# Shaping a nanobody against a Paraclostridium protein

The target is an endonuclease/exonuclease/phosphatase family protein from Paraclostridium, or possibly one domain of it. The site combines a short helix with neighbouring loops and strands, and the binder is a 120-residue nanobody.

Target sequence: TDGVYLRSKKEQRGFIHTQFFINNKVVNIINTHLGLNEEERKIQIEEIYSYVNDLRGKIIICGDFNQTNIKIKDYYDLSILFSCENIETFQPSKSRIDYIFMSKNLRPSRYKVEFINLSDHYPVIGEFII

Starting nanobody: QVQLQESGGGLVQPGGSLRLSCAASGSISSDNVMGWYRQTPGNQRELVATIFSDGSTLYADSLKGRFTISRENAENTVYLQMNSLKPEDTAIYYCKYIDDSSVTFTEFYWGQGTQVTVSS

This is the structural model for those sequences.
Amino acid sequence: TDGVYLRSKKEQRGFIHTQFFINNKVVNIINTHLGLNEEERKIQIEEIYSYVNDLRGKIIICGDFNQTNIKIKDYYDLSILFSCENIETFQPSKSRIDYIFMSKNLRPSRYKVEFINLSDHYPVIGEFII
Amino acid sequence: QVQLQESGGGLVQPGGSLRLSCAASGSISSDNVMGWYRQTPGNQRELVATIFSDGSTLYADSLKGRFTISRENAENTVYLQMNSLKPEDTAIYYCKYIDDSSVTFTEFYWGQGTQVTVSS
Repeated sequence: TDGVYLRSKKEQRGFIHTQFFINNKVVNIINTHLGLNEEERKIQIEEIYSYVNDLRGKIIICGDFNQTNIKIKDYYDLSILFSCENIETFQPSKSRIDYIFMSKNLRPSRYKVEFINLSDHYPVIGEFII
Repeated sequence: QVQLQESGGGLVQPGGSLRLSCAASGSISSDNVMGWYRQTPGNQRELVATIFSDGSTLYADSLKGRFTISRENAENTVYLQMNSLKPEDTAIYYCKYIDDSSVTFTEFYWGQGTQVTVSS
């Protein structure tokens, strides 16, 4: 079986960049929790987008975006690919505000929302072919 | 704006085969994703298969090996070959188009659906 090695974990302003080496490929995971103000979220997304444009390898951008209908240029929304865009991730408002985006050089194998009542957010799970 | 025309559904006996077609027309981008989804009454639409413009595919785990998705890029048409059909495959099958051009927004479109009924 193939090895998974953590190469780095870097805390940036407003997000965490974790880099793995999987099957001789670099995989970047950007995890964020966006602010509650819409203008702030726009700025945060622009900062993340600028940051990832300098990266090489495969890129996953995920986390709590605190807003419905978020789109990131050049990235696929896994929920849309699996026809799950109407499935809530946040119970209080019954909305989808948790996302998994992937770069175009990556292919998913599974996506689901786990309906576990341990939090006001349901876990969002994505699986990928590396 | 994209229009999708599905065809090829119908009634078939268990163990039989059907080939679904979906032709896309309108403002078709060169970088798009097309796929087949199905829905039974009272349930959400579920992924059957998706094919990317580079020809790579994604299948629902439960359907691997029985269904094959393919595409003809020159005609903007996607096909779903369905073999060894079972009664539980009975559903309305929908074509989906996802625009993945270089614009800032991803848009998607659904067809009107085609009924597949597997019954003896």

On the target, the helix supplies hydrophobic I80, L81 and F82, and the strands supply M102 and S109. The loops add Y76, P108 and charged residues including K71, K73, D74, E85, K104 and R107.

Numbering is sequential along each chain rather than by an antibody scheme. Every change is made to the binder's best version so far, called the current lead. All structures and binding effects here are computed predictions, not laboratory measurements.

## CDR3 and the target helix

Does changing I to V at position 98 and S to L at position 101 affect binding? It doesn't appear to: predicted binding is about the same. Binder I98 rests against target I80 and L81, whereas the shorter V98 only grazes I80. Position 101 trades a glancing contact with target K104 for a backbone-to-backbone hydrogen bond with target D74, and binder D100 stops packing against target Y76. Gains and losses may cancel, and the starting design remains the current lead.

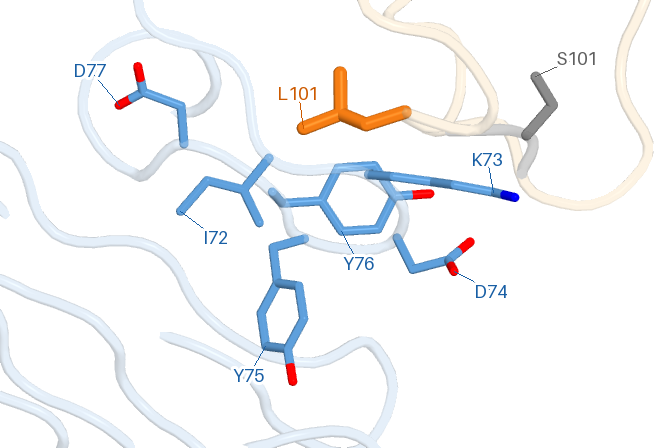
S to L at position 101 is shown near target K73, D74 and Y76, with the old binder laid onto the new pose, the old side chain gray, the new one orange and target residues blue. In every panel, a dashed line is a polar contact in that particular model; only those that persist from model to model count as bonds in the text.

What happens with K to L at position 96 and I to W at position 98? Predicted binding falls sharply, and neither change is kept. Binder K96 donates a hydrogen bond to the backbone of target I80, which a leucine side chain cannot do. The bulky W98 reaches target Y76 and D77 as well as I80 and L81, but the pose shifts and binder L58 and D100 lose packing contacts. Either change could be responsible.

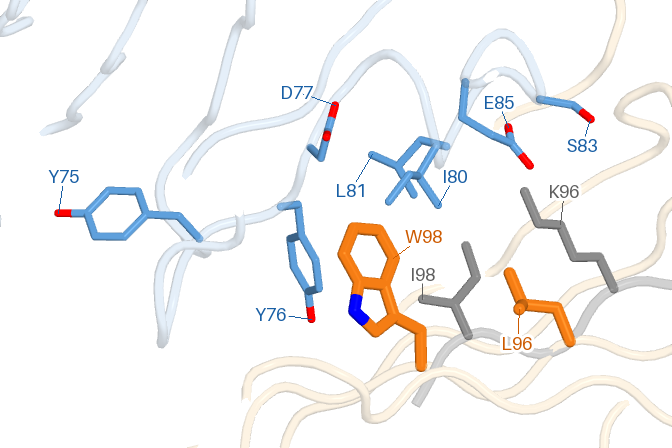
K to L at position 96 and I to W at position 98 are shown with target Y76, D77, I80 and L81.

## CDR2 and the surface around target R107

Should F to A at position 52 be considered a gain-of-binding change? No, it brings a large predicted loss and is dropped. Binder F52 lies against target Y76 and R107, and with alanine the nanobody cannot be placed reliably. A methyl group probably leaves empty much of the space the ring fills.

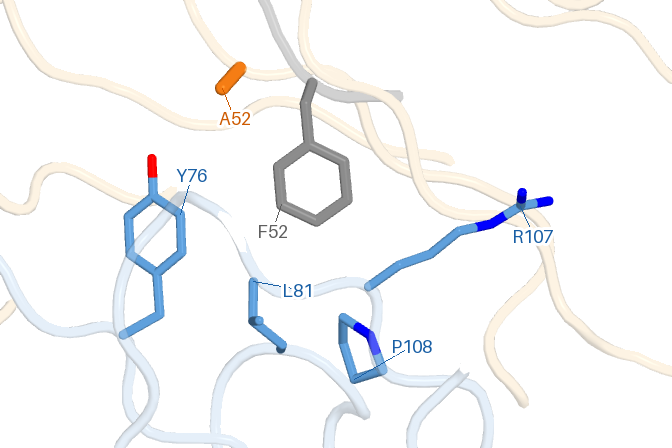
F to A at position 52 is shown with target Y76, L81, R107 and P108.

Does F to R at position 52, together with I to L at position 98, affect binding? It seems to: modelled binding weakens greatly, and the pair is discarded. No dependable pose emerges, so there are no new contacts to read. Arginine would bring positive charge close to target R107, and leucine might fit target I80 and L81 differently.

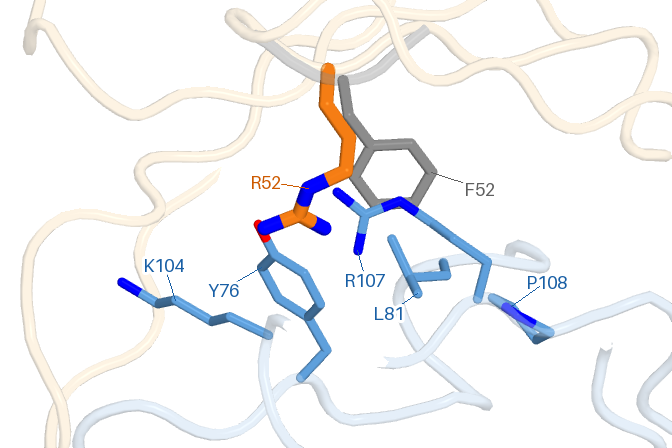
F to R at position 52 is shown near target Y76 and R107, with the variant laid onto the earlier design's pose.

What happens to binding with S to F at position 56 and F to K at position 108? It is predicted to decrease, so the current lead stands. Binder S56 hydrogen-bonds to target R107, while F56 instead leans on target R107 and I129. In CDR3, K108 loses the contact F108 makes with target I80. Binder F52 gains target P108, but binder D31 loses its salt bridge to target K104. The added packing apparently fails to cover these losses.

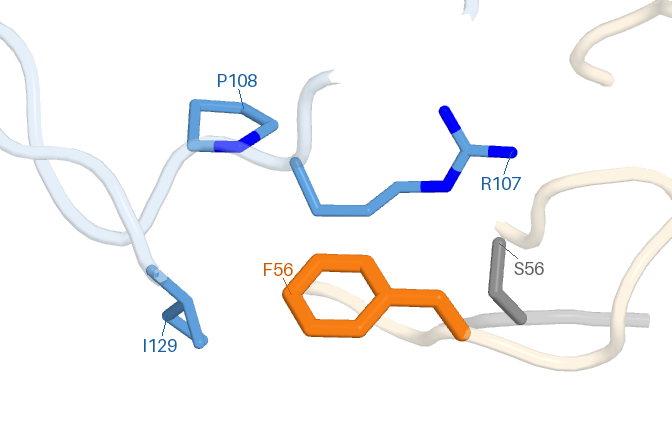
S to F at position 56 is shown with target R107, P108 and I129.

## The binder loops across the site

Do D to W at position 31 and T to Y at position 104 make a gain-of-binding variant? Yes, it gains predicted binding and becomes the current lead. In CDR1, W31 gives up the salt bridge to target K104 and finds no steady partner. Binder T104 brushes target K71 and K73, and Y104 brushes only K71.

The new interactions arise elsewhere in CDR3: D100 forms a salt bridge with target K71, T106 hydrogen-bonds to the same lysine, and V103 settles against target K73. Binder L58 and D100 lose some packing. The benefit may be indirect, and neither change can take sole credit.

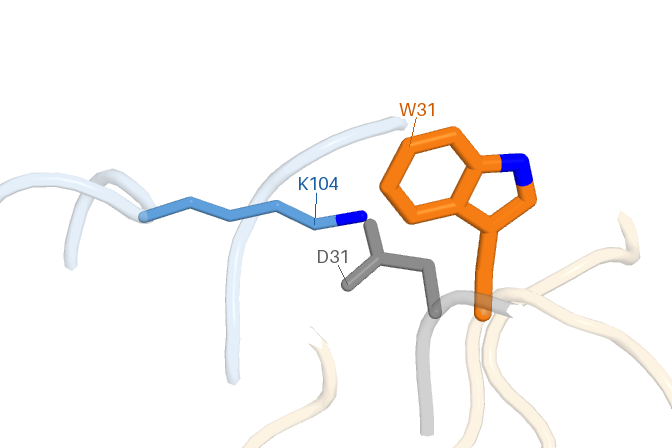
D to W at position 31 is shown with target K104.

Is binding affected by D to M at position 54 and V to I at position 103? It seems so: predicted binding is much weaker, and both are left behind. Binder I103 touches target K73 just as valine does. M54, however, cannot replace the salt bridge from D54 to target R107. Binder F52 and S56 also lose that arginine, and binder Y37 stops packing against target L81. The missing charge is the likelier cause.

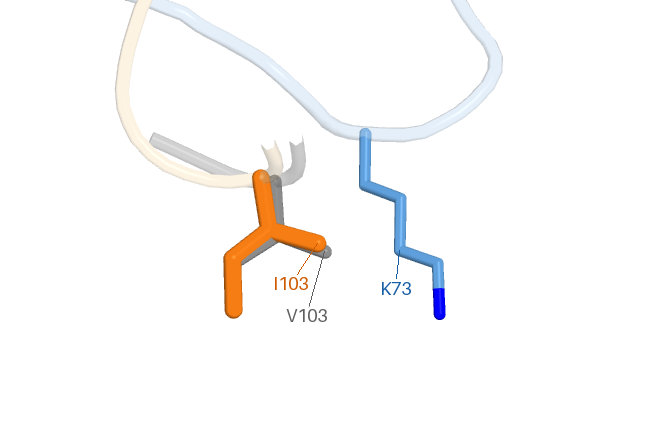
V to I at position 103 is shown with target K73.

What follows from K to I at position 96 and Y to L at position 104? Computed binding drops steeply, and the pair is not kept. The variant has no trustworthy pose. In the current lead, Y104 only skims target K71, whereas K96 bonds to the backbone of target I80 and pairs with target E85. Isoleucine's side chain can do neither, so suspicion falls mainly on position 96.

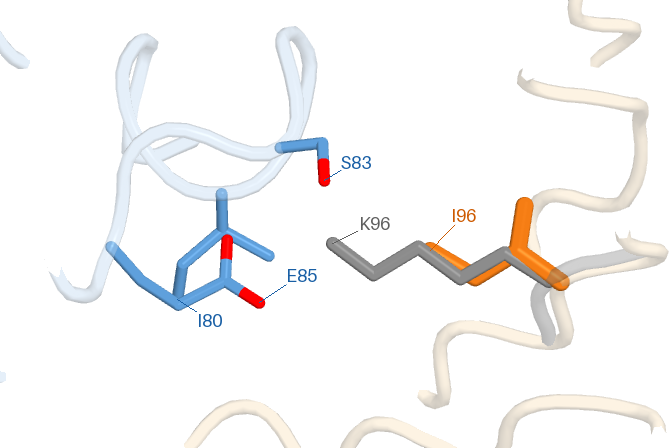
K to I at position 96 is shown near target I80, S83 and E85, with the variant laid onto the earlier design's pose.

Should S to I at position 56 with S to G at position 102 count as a gain of binding? No, the predicted loss is large, and the current lead stays. Position 102 grazes target K71 either way. Binder I56 loses serine's hydrogen bond to target R107 and merely brushes target K104. Binder F52 and D54 also lose that arginine, and binder I98 loses target L81, although binder D100 gains a backbone hydrogen bond to target K71. A branched hydrophobic residue may unsettle the cluster around the arginine.

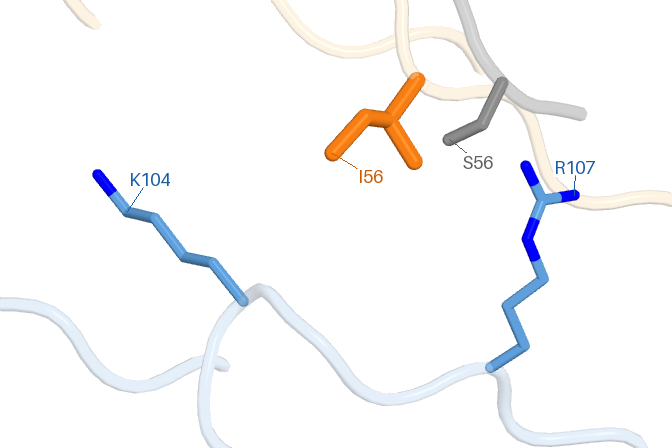
S to I at position 56 is shown with target K104 and R107.

Does V to H at position 33 affect binding? It seems to: modelled binding weakens greatly, so valine stays. Both residues at this CDR1 position contact target Y76, but with histidine, binder I98 loses target L81 and binder D100 loses its salt bridge to target K104. The larger, more polar ring probably disturbs the surrounding fit.

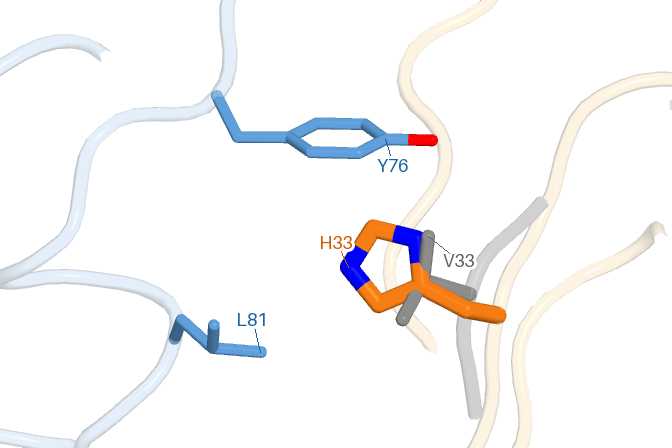
V to H at position 33 is shown with target Y76 and L81.

What does S to E at position 56 do to binding? Predicted binding decreases, and the change is dropped. Glutamate replaces serine's hydrogen bond to target R107 with packing and a salt bridge. Yet binder D100 loses its bridge to target K104, and binder F108 loses target I80. A locally attractive charge pair can apparently cost more elsewhere than it earns.

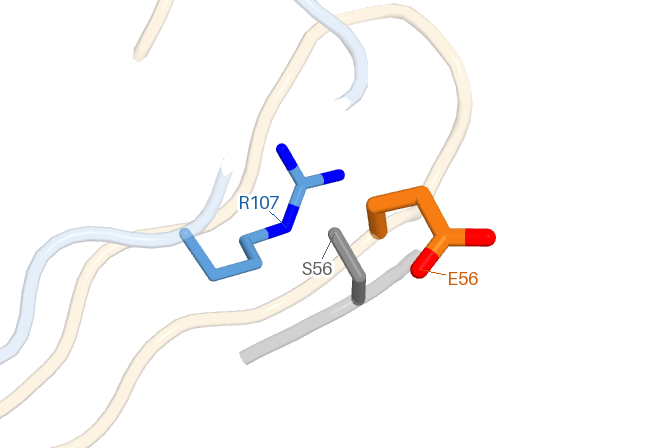
S to E at position 56 is shown with target R107.

## Around target Y76 and the neighbouring loops

Is F to I at position 52 a gain-of-binding change? No, predicted binding is far weaker, and phenylalanine is retained. In the current lead, F52 spans target Y76, L81 and R107, while the isoleucine variant has no reliable placement. Hydrophobic character alone seems insufficient here.

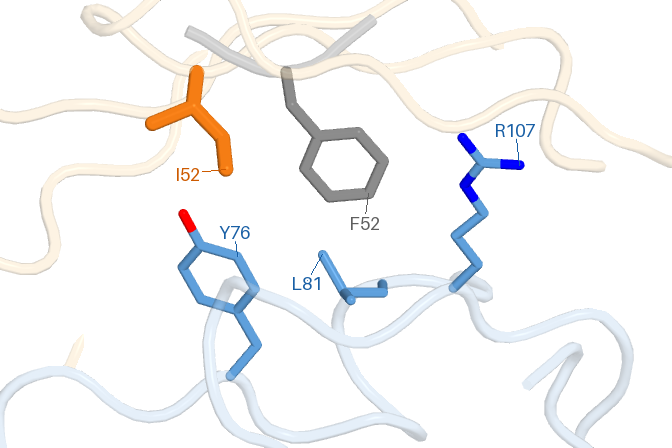
F to I at position 52 is shown with target Y76, L81 and R107.

Does D to M at position 100 affect binding? It seems to: predicted binding improves, and M100 joins the current lead. Methionine gives up aspartate's salt bridges to target K71 and K104, keeps the packing against target Y76 and makes a backbone hydrogen bond to target K71. Binder W31 now lies against target D74 and Y76 and hydrogen-bonds to the latter. Fuller packing around the tyrosine plausibly outweighs the losses, which include the packing of binder Y37 on target L81 and of binder V103 on target K73.

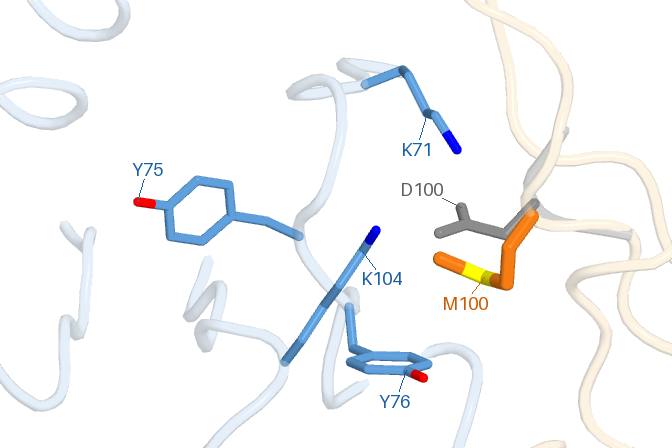
D to M at position 100 is shown with target K71, Y76 and K104.

What happens with D to G at position 54 and L to F at position 58? Computed binding falls sharply, and neither is carried forward. No convincing pose is found. Glycine removes the charge that pairs with target R107, and phenylalanine may crowd the spot where binder L58 meets target F82, P108 and S109. The two effects cannot be separated.

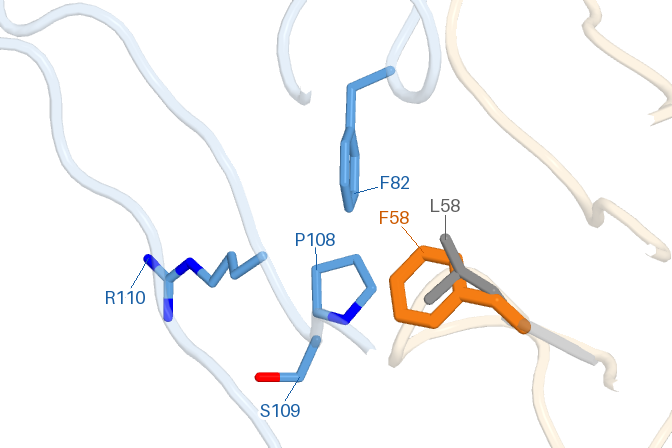
L to F at position 58 is shown near target F82, P108 and S109, with the variant laid onto the earlier design's pose.

Should F to W at position 52 with M to L at position 100 be considered a gain of binding? No, the variant loses heavily in predicted binding and is set aside. Binder W52 keeps target M102 and R107 but loses Y76 and L81. Binder L100 still touches target Y76, and its backbone hydrogen bond goes there instead of to target K71. Although binder V103 and Y104 gain loop contacts, binder W31 loses its packing against target D74, Y76 and K104. Either change could loosen the fit around the tyrosine.

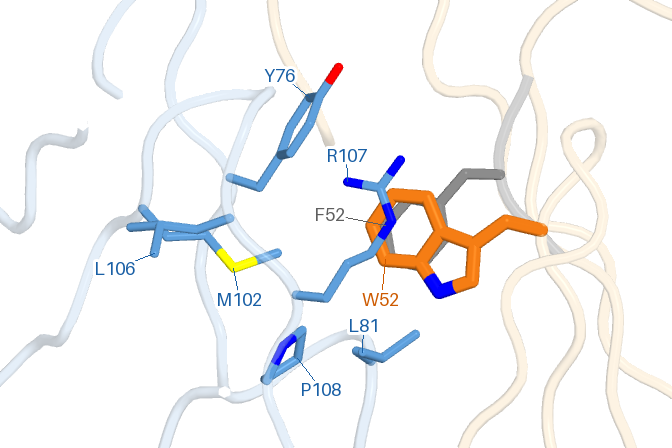
F to W at position 52 is shown with target Y76, L81, M102 and R107.

Does V to D at position 103 alter binding? It seems to: modelled binding improves, and D103 enters the current lead. Valine at this point only grazes target K71, whereas aspartate rests against target K73 and forms a salt bridge with it. The acid appears to suit this lysine-rich loop, and no contacts are lost elsewhere.

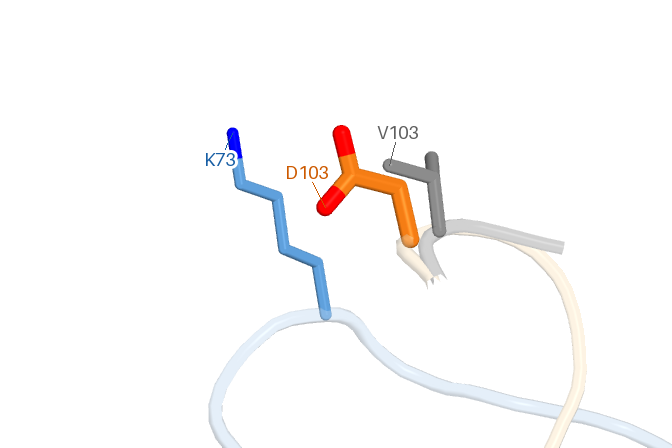
V to D at position 103 is shown with target K73.

What happens to binding with F to L at position 52? It is predicted to drop steeply, so F52 stays. The ring contacts target Y76, L81, M102 and R107, of which leucine keeps only L81. Binder D54 also loses its bridge to target R107, binder Y37 loses target F82, and binder I98 loses target L81. The ring seems to support contacts well beyond its own.

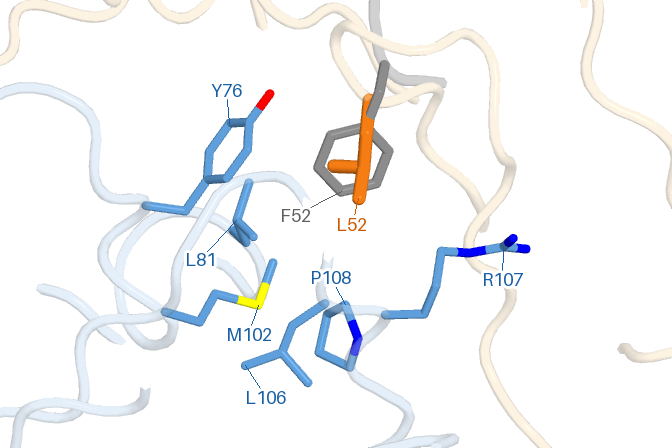
F to L at position 52 is shown with target Y76, L81, M102 and R107.

## The whole interface

The best design overall carries D to W at position 31, D to M at position 100, V to D at position 103 and T to Y at position 104. Its predicted binding is far better than the starting design's, and its interface is modelled with confidence.

Final nanobody: QVQLQESGGGLVQPGGSLRLSCAASGSISSWNVMGWYRQTPGNQRELVATIFSDGSTLYADSLKGRFTISRENAENTVYLQMNSLKPEDTAIYYCKYIDMSSDYFTEFYWGQGTQVTVSS

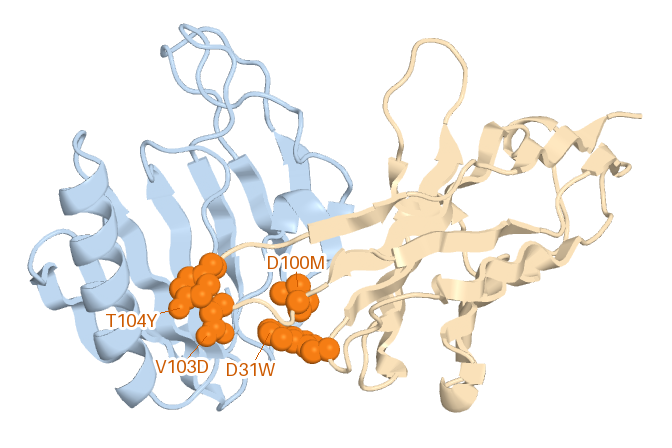
The whole final complex is shown with the target pale blue, the binder pale orange and side chains that differ from the start as orange spheres.

The predictions favor phenylalanine at binder position 52, between target Y76, L81, M102 and R107. Alanine, isoleucine and leucine each fare far worse, as do arginine and tryptophan in paired changes. Beside it, they favor acidic D54 and small, polar S56 to hold target R107. Every variant that removes this acid or enlarges this serine does worse.

Along the target helix, the favored design keeps hydrophobic binder L47, L58, I98 and F108, with binder Y37 and K96 hydrogen-bonding to the target backbone. Hydrophobic replacements for K96 look best avoided, though they are only tried alongside other changes.

Around target Y76, the predictions favor compact V33 over histidine and M100 over aspartate, with W31 packed alongside. They also favor aspartate at binder position 103, facing target K73. Avoid choosing a change for its salt bridge alone, since its predicted value appears to depend on what happens across the rest of the interface.